The target is an endonuclease domain-containing protein from Alphaproteobacteria, possibly a single domain of it.

Target sequence: MPIRKPHKRARNLRKTMPEAERRLWVRLRNRQLGDFRFRRQHSIGPYIADFACIEAMLVIECDGEQHGFDAFRAHDAKRDAFLESEGWTVLRFWNREIHDNMDGVLETIHDAARKSVLFLRSKPDESGDEN

Starting nanobody, numbered sequentially along the chain: QVKLEESGGGLVQAGGSLRLSCAASERSLSTRNMAWFRQAPGAEREFVAVISALTGFPYYADSVKGRFTISRDNAKVTVYLQMNNLKREDTAVYFCAVGKSVNSFPFEDEYAYWGQGTQVTVSS

This is the structural model for those sequences.
């Protein structure tokens, strides 16, 4: 019969944010990327985005190095389609790229955020027409 | 009609080098990841390398890391594979592929367009 082992601290046993996700957050937080505000673990419908910039309608996803091919791809495609249908632009980066190419990742995010804000400012105020 | 035009294959001695290239016929494909896969006789097709359209960042199968280099010319919508220090186990038909999405990675069903393949044969 198993003997219940003493639990040290719940916080020490909690799963931590994957390292790539943590490294990217350190660079996004506190408006340090182009004065854009990013939020982590942001809910959009049935999904939780790794990072979101609401001002730019931009979602950033960190892909794990998972080899569970079917579950990984089907879930990502359905998730991306939903987010895009709600008006979000989705950028998805490999975790290895976040580790090995942080500067390129940040430039891409910054460029996408600026482009998205410019696009959103150009939209007509009223879009309710006959459809 | 999308066409992928591969070139650069051939016969080479072990330790030698080859450079493969693949041009896509449609400029609209410049926003898609491009990759190389290979298939040895009697084997399943396997991932070799991919290059991100977003960042230009490359990723390699462990078996070729350090010997192969993938690169891309977006103006020509062309991907390259520089293969150095070739080994007998690198003998295969090499296929160029263009991804279904901006984040296609190492699985072949993430790719929408495929070249016809170019043979690489490494003699000992």
């Amino acid at each position: 019969m198993p003997i219940r082992k003493p639990h040290k601290r719940a916080r020490n046993l909690r799963k931590t944010m994957p390292e790539a996700e943590r490294r990217l957050w350190v660079r996004l937080r506190n408006r340090q990327l182009g004065d854009f505000r990013f939020r982590r673990q942001h809910s959009i419908g049935p999904y939780i985005a790794d990072f979101a910039c609401i001002e730019a309608m931009l979602v950033i996803e960190c892909d794990g190095e998972q080899h569970g091919f079917d579950a990984f791809r089907a879930h990502d495609a359905k998730r991306d389609a939903f987010l895009e249908s709600e008006g979000w632009t989705v950028l998805r980066f490999w975790n290895r790229e976040i580790h090995d190419n942080m500067d390129g990742v940040l430039e891409t995010i910054h460029d996408a955020a600026r482009k998205s804000v410019l696009f959103l400012r150009s939209k007509p105020d009223e879009s309710g027409d006959e459809n | 009609q999308v066409k992928l035009e591969e070139s650069g294959g051939g016969l080479v001695q072990a330790g030698g080098s080859l450079r493969l290239s693949c041009a896509a016929s449609e400029r609209s494909l410049s926003t898609r990841n491009m990759a190389w896969f290979r298939q040895a006789p009697g084997a399943e097709r396997e991932f070799v390398a991919v290059i991100s359209a977003l960042t230009g960042f490359p990723y390699y199968a462990d078996s070729v890391k350090g010997r192969f280099t993938i690169s891309r010319d977006n103006a020509k919508v062309t991907v390259y594979l520089q293969m150095n220090n070739l080994k007998r186990e690198d003998t295969a038909v090499y296929f160029c592929a263009v991804g279904k999405s901006v984040n296609s990675f190492p699985f072949e069903d993430e790719y929408a367009y495929w070249g016809q393949g170019t043979q690489v044969t490494v003699s000992s």

All structures and binding effects described here are computed, and none has been measured.

## Step 1: Phe57 and Phe105

What does F57M+F105L do? The binder's Phe57, in CDR2, lies against target Trp94, Glu97, Asp100 and Asn101, and its Phe105, in CDR3, also meets Trp94.

Prediction: The variant comes out behind the starting design, which remains the running best. It finds no reliable binding position. Both new side chains are hydrophobic, but either may cover Trp94 less well than a flat ring.

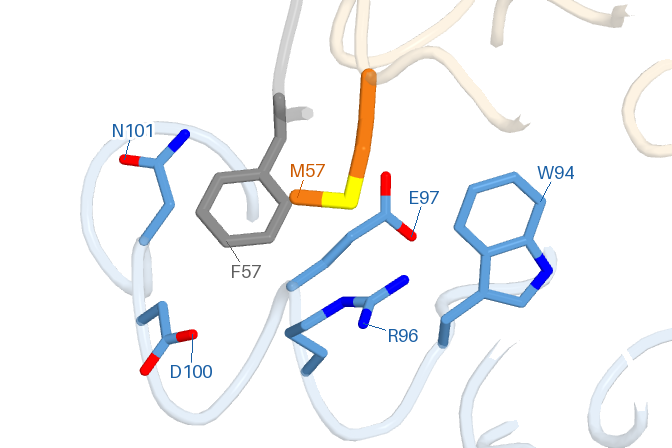
F57M near target Trp94, Glu97 and Asp100, with the old side chain gray, the new one orange and target residues blue. These views use one predicted model apiece and draw its polar contacts as dashes; the text counts only contacts that most of the models share.

## Step 2: Phe105 and Asp109

How does F105L+D109Y fare? In CDR3, Phe105 rests on target Trp94, while Asp109 forms a salt bridge with target Arg73.

Prediction: It falls behind and is dropped, with its placement on the target uncertain. Tyrosine cannot supply the salt bridge and leucine gives up a ring, so either could be responsible.

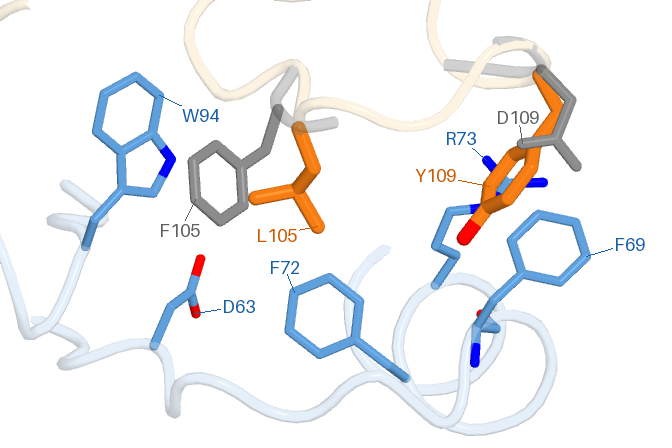
F105L+D109Y with target Phe69, Arg73 and Trp94.

## Step 3: Ser52 and Leu54

What happens with S52Y+L54Y in CDR2? Ser52 only grazes target Trp94 and Glu97, and Leu54 sits against target Phe93 and Thr108.

Prediction: The running best stays ahead. No dependable complex emerges, perhaps because two bulky rings crowd this short stretch of loop.

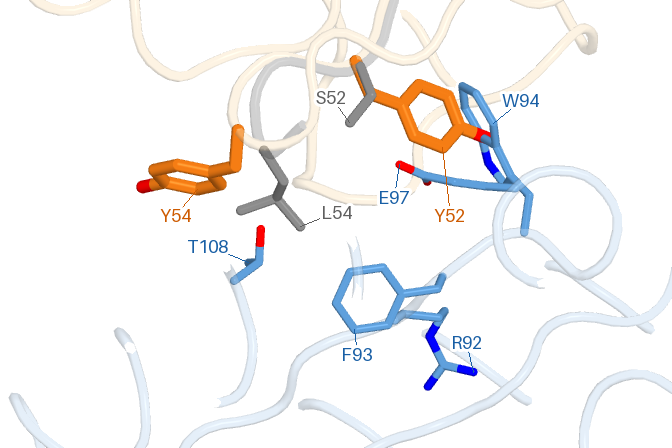
S52Y+L54Y with target Phe93, Trp94, Glu97 and Thr108.

## Step 4: Phe57 and Phe107

What follows from F57N+F107Y? The binder's Phe57 covers the target patch around Trp94 and Glu97, and Phe107, in CDR3, leans on target Phe69 and Arg73.

Prediction: This pair lands behind and is discarded, with no well-defined binding mode. Shrinking Phe57 to a polar amide is the more drastic change, though the added hydroxyl at 107 may matter too.

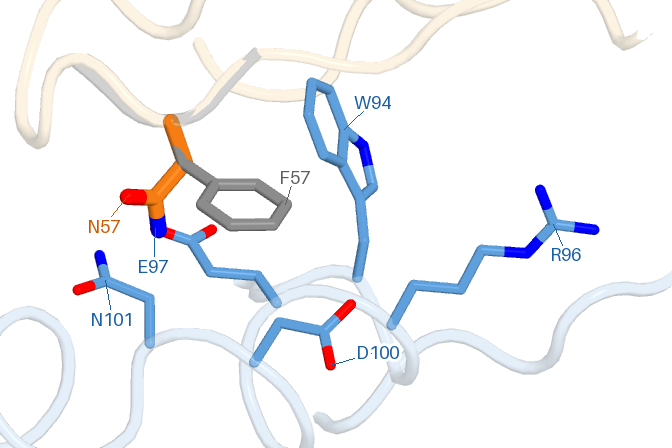
F57N with target Trp94, Glu97, Asp100 and Asn101.

## Step 5: Ser52 and Phe107

Where does S52R+F107T leave the binder? Its Ser52 makes only glancing contact with target Trp94 and Glu97, while its Phe107 lies on target Phe69 and Arg73.

Prediction: The variant comes out ahead and becomes the running best. Arg52 forms a salt bridge with target Glu97 and a hydrogen bond to the backbone of target Arg92, while Thr107 just brushes Arg73. The binder shifts: its Asn103 gains hydrogen bonds to the backbone of target Val90 and Arg92, and its Asp109 loses the bridge to Arg73. A long, positive side chain plausibly suits acidic Glu97, but the two mutations share the credit.

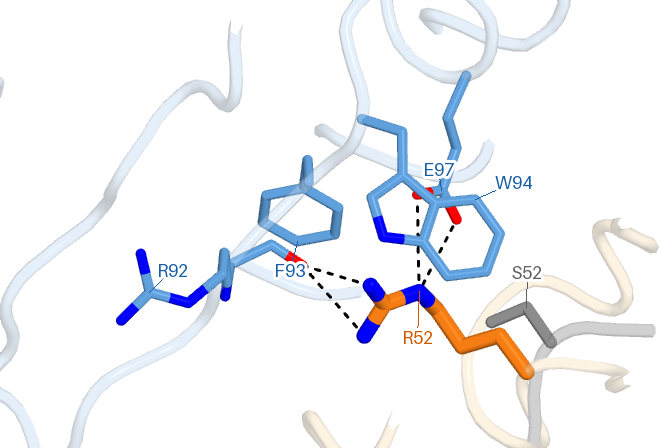
S52R with target Arg92, Trp94 and Glu97.

## Step 6: Pro106

What is the effect of P106A? This CDR3 proline touches target Phe69.

Prediction: Alanine moves the design ahead and is carried forward. It still touches Phe69, and the binder's Tyr59 gains a contact with target Glu65. Freeing the backbone from proline's ring may let the loop settle differently, but the contacts explain little.

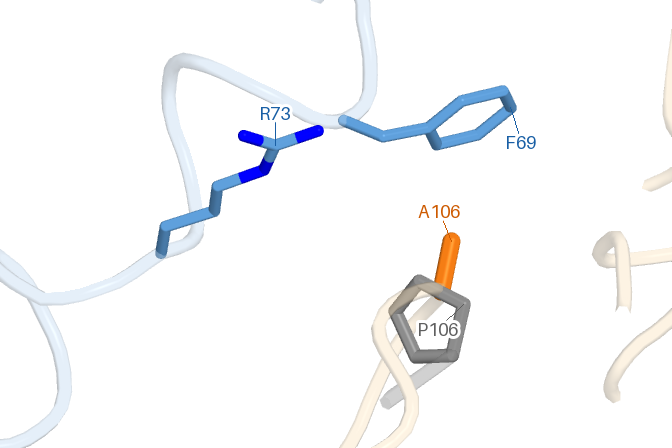
P106A with target Phe69 and Arg73.

## Step 7: Phe57 and Tyr59

How does F57K+Y59V compare? In CDR2, Phe57 contacts target Trp94, Arg96, Glu97, Asp100 and Asn101. Tyr59 hydrogen-bonds to target Glu65 and lies against Phe69 and Trp94.

Prediction: It ends up far behind and is not kept. The model cannot place it with confidence. Lysine might seem suited to the nearby acids, but the pair removes two rings from around Trp94, along with tyrosine's hydroxyl.

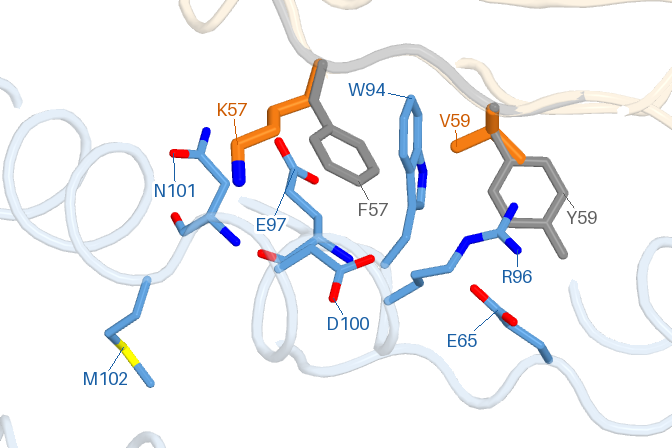
F57K+Y59V with target Glu65, Trp94, Glu97 and Asp100.

## Step 8: Val50 and Asn103

What comes of V50G+N103L? Val50, in CDR2, touches target Trp94. Asn103, in CDR3, hydrogen-bonds to the backbone of target Val90 and Arg92 and nestles against Leu91 and Arg92.

Prediction: The running best remains far ahead, and the variant has no convincing docked position. Leucine is about asparagine's size but its side chain cannot form hydrogen bonds, and glycine probably leaves a gap beside Trp94. Either could account for the drop.

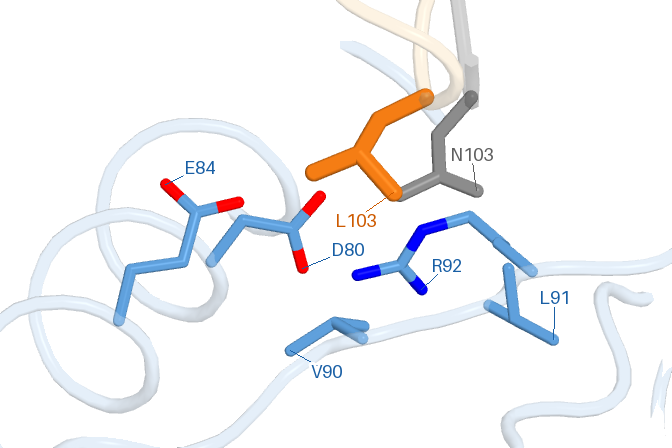
N103L with target Val90, Leu91 and Arg92.

## Step 9: Phe105

What does F105N do by itself? The binder's Phe105 currently rests on target Phe69 and Trp94.

Prediction: The two designs come out about level, so the running best keeps Phe105. Asn105 still touches Trp94 and adds a hydrogen bond to it, and the binder's Thr55 gains contact with target Glu97. Meanwhile binder Phe47 and Ala106 lose target Phe69, and Tyr59 loses its packing against Glu65. Gains and losses seem to cancel, suggesting that 105 need not be aromatic.

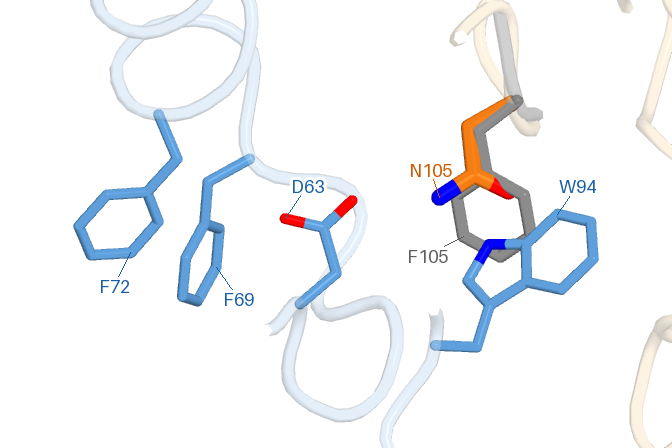
F105N with target Asp63, Phe69, Phe72 and Trp94.

## Step 10: Phe57

How does the single mutation F57V fare? The binder's ring spans target Trp94, Arg96, Glu97, Asp100 and Asn101.

Prediction: Valine puts the design far behind, with no trustworthy arrangement on the target, and Phe57 stays. This result belongs to position 57 alone. Being hydrophobic is apparently not enough, as a short, branched side chain probably cannot span the same patch.

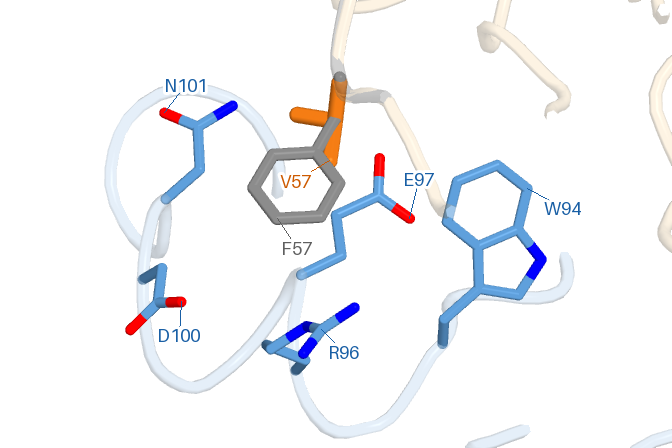
F57V with target Trp94, Arg96, Glu97, Asp100 and Asn101.

## Step 11: Arg52 and Asp109

What changes with R52K+D109E, which preserves both charges? The binder's Arg52 bridges to target Glu97, hydrogen-bonds to the backbone of Arg92 and touches Trp94. Its Asp109 has no lasting contact with the target.

Prediction: The pair pulls ahead and gives the new running best. Lys52 keeps the same interactions, and Glu109 still has no regular partner. Elsewhere, binder Glu110 gains a salt bridge with target Arg73, Thr55 packs against target Glu97, and Phe105 trades target Phe69 for Arg73. The benefit may come from these indirect adjustments and cannot be assigned to either mutation.

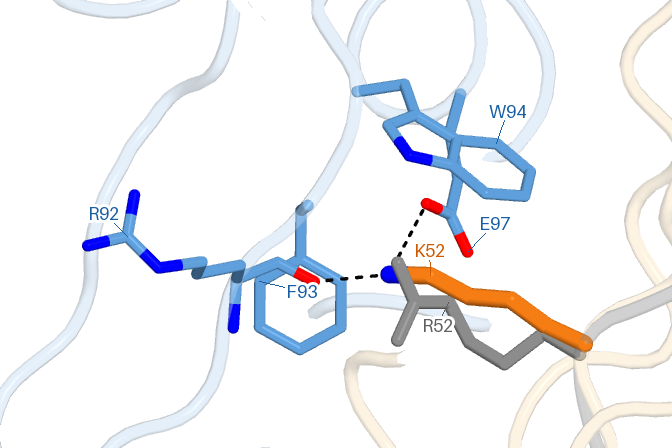
R52K with target Arg92, Trp94 and Glu97.

## Step 12: Asn103 and Phe105

What is the result of N103Y+F105W? The binder's Asn103 hydrogen-bonds to the target backbone at Val90 and Arg92, and through its own backbone to Arg73. Its Phe105 contacts target His67, Gly68, Arg73 and Trp94.

Prediction: Far behind the running best, this variant is set aside. Its binding position is unresolved. Both side chains grow, which may keep CDR3 from approaching the target strand closely enough for those hydrogen bonds.

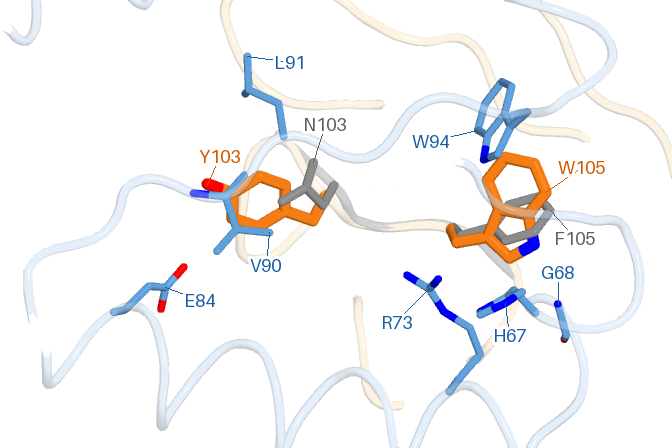
N103Y+F105W with target His67, Arg73, Val90 and Trp94.

## Step 13: Pro58 and Thr107

How does P58W+T107E turn out? Pro58, in CDR2, scarcely reaches target Trp94, and Thr107, in CDR3, lies against target Arg73.

Prediction: It comes out far behind, without a credible complex, and neither mutation is kept. Glutamate could in principle pair with Arg73, but target Asp70 is also nearby. Tryptophan may disturb the loop between the binder's Phe57 and Tyr59. The contacts do not settle the cause.

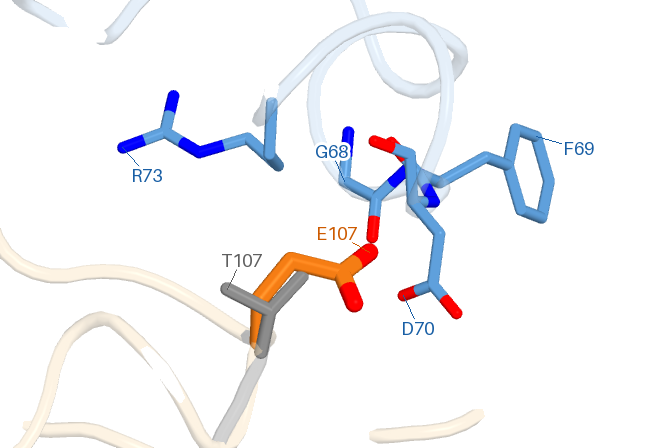
T107E with target Phe69, Asp70 and Arg73.

## Step 14: Thr55 and Asn103

What happens with T55R+N103R? Thr55, in CDR2, hydrogen-bonds to target Glu97, while the binder's Asn103 holds the target backbone at Val90 and Arg92.

Prediction: The design drops far behind and is passed over. No clear binding mode appears. Although the target offers acidic residues near both sites, arginine may be too long to replace these short polar contacts.

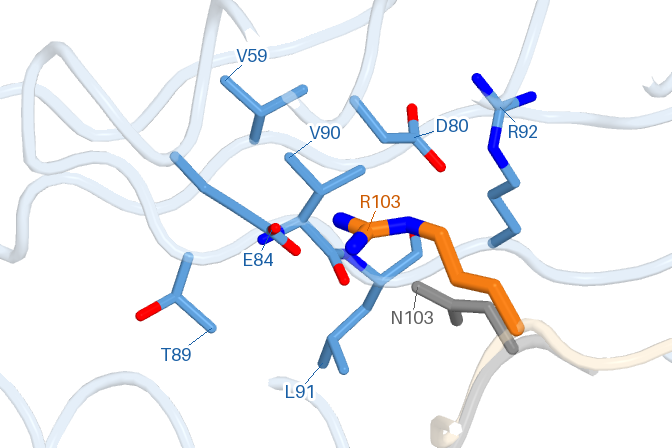
N103R with target Asp80, Glu84, Val90 and Arg92.

## Step 15: Lys52 and Phe57

Where does K52S+F57Y stand? The binder's Lys52 engages target Glu97, Trp94 and the backbone of Arg92, and its Phe57 covers the adjoining patch from Trp94 to Asn101.

Prediction: It trails far behind, leaving the running best unchanged. Tyr57 retains the ring's contacts and adds a hydrogen bond to target Asp100, but Ser52 keeps only Trp94. The binder shifts, and its Asn103 loses target Leu91 and the bond to Val90. Losing lysine's salt bridge and backbone bond is the likelier cause, although tyrosine is not tested alone.

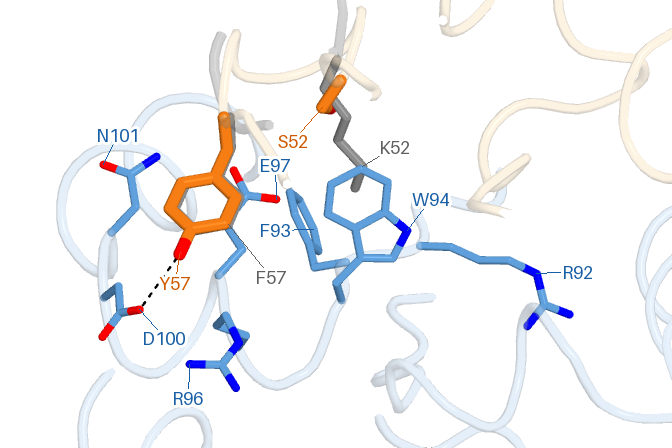
K52S+F57Y with target Arg92, Trp94, Glu97 and Asp100.

## Step 16: Thr55 and Asn103

What does T55R+N103Y do? The binder's Thr55 is hydrogen-bonded to target Glu97, and its Asn103 to the target strand at Val90 and Arg92.

Prediction: This variant also falls far behind and is dropped, with no secure placement. Leucine, arginine and tyrosine at 103 all appear in variants that fare badly, which fits a need for a compact amide. Each comes with a second mutation, however, so that remains an inference.

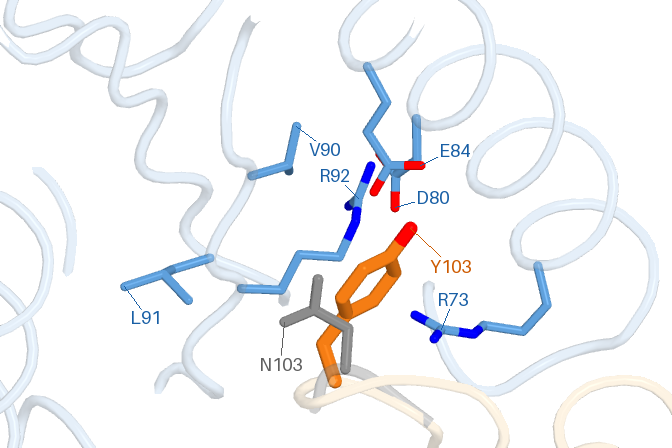
N103Y with target Arg73, Val90, Leu91 and Arg92.

## Step 17: Phe105 and Ala106

How does F105N+A106P fare? In CDR3, Phe105 contacts target His67, Gly68, Arg73 and Trp94, while Ala106 only skims Gly68.

Prediction: The pair comes out ahead and becomes the running best. Asn105 hydrogen-bonds to target Asp63, His75 and the backbone of Arg73, and sits against Phe72 and Trp94. Pro106 also meets Phe72. The binder's Tyr59 gains a hydrogen bond to target Asp70 and contacts with Phe72 and Arg96, while its Glu110 loses the bridge to Arg73. Earlier, Asn105 alone makes no difference and removing Pro106 helps, so these residues' value seems to depend on their surroundings. Here proline may hold the amide toward its partners.

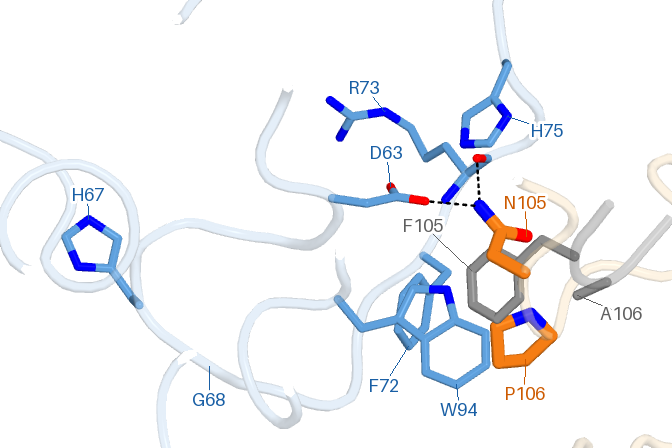
F105N+A106P with target Asp63, Phe72, Arg73, His75 and Trp94.

## What the predictions favor

The best design overall carries S52K+F105N+F107T+D109E. It comes out far ahead of the start in the prediction, with a confidently modelled interface.

Final nanobody sequence: QVKLEESGGGLVQAGGSLRLSCAASERSLSTRNMAWFRQAPGAEREFVAVIKALTGFPYYADSVKGRFTISRDNAKVTVYLQMNNLKREDTAVYFCAVGKSVNSNPTEEEYAYWGQGTQVTVSS

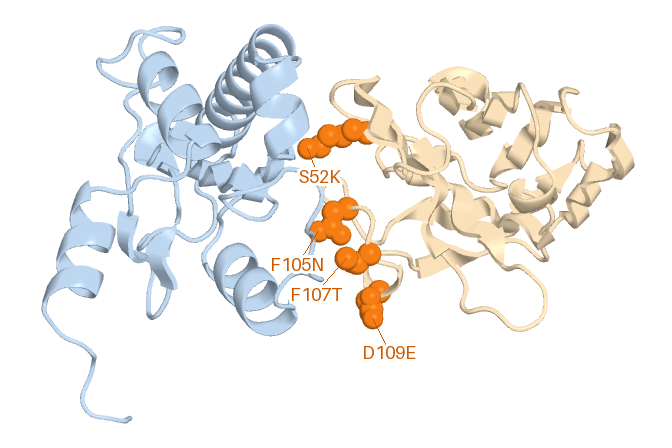
The whole final complex, with the target pale blue, the binder pale orange and side chains that differ from the start as orange spheres.

The modelled interface centers on target Trp94 and Glu97. The predictions favor a broad ring at binder position 57, the best-supported requirement, with Val50 and Tyr59 also enclosing Trp94. For Glu97, they favor a long, positive side chain at 52, lysine in the best design, beside the small, hydrogen-bonding Thr55.

In CDR3, they favor compact polar residues: Asn103 against the target backbone at Val90 and Arg92, and Asn105, paired with Pro106, among target Asp63, Arg73 and His75. Binder Thr107, Glu109 and Glu110 line the target loop from Phe72 to His75, though their separate contributions are untested.

The predictions argue against shrinking Phe57. Less certainly, because the mutations come in pairs, they argue against serine or tyrosine at 52, replacing Asn103, and adding bulk at 54, 55 or 58. An extra hydrogen bond or a nearby opposite charge seems to be worth little if it comes at the expense of these close-fitting contacts.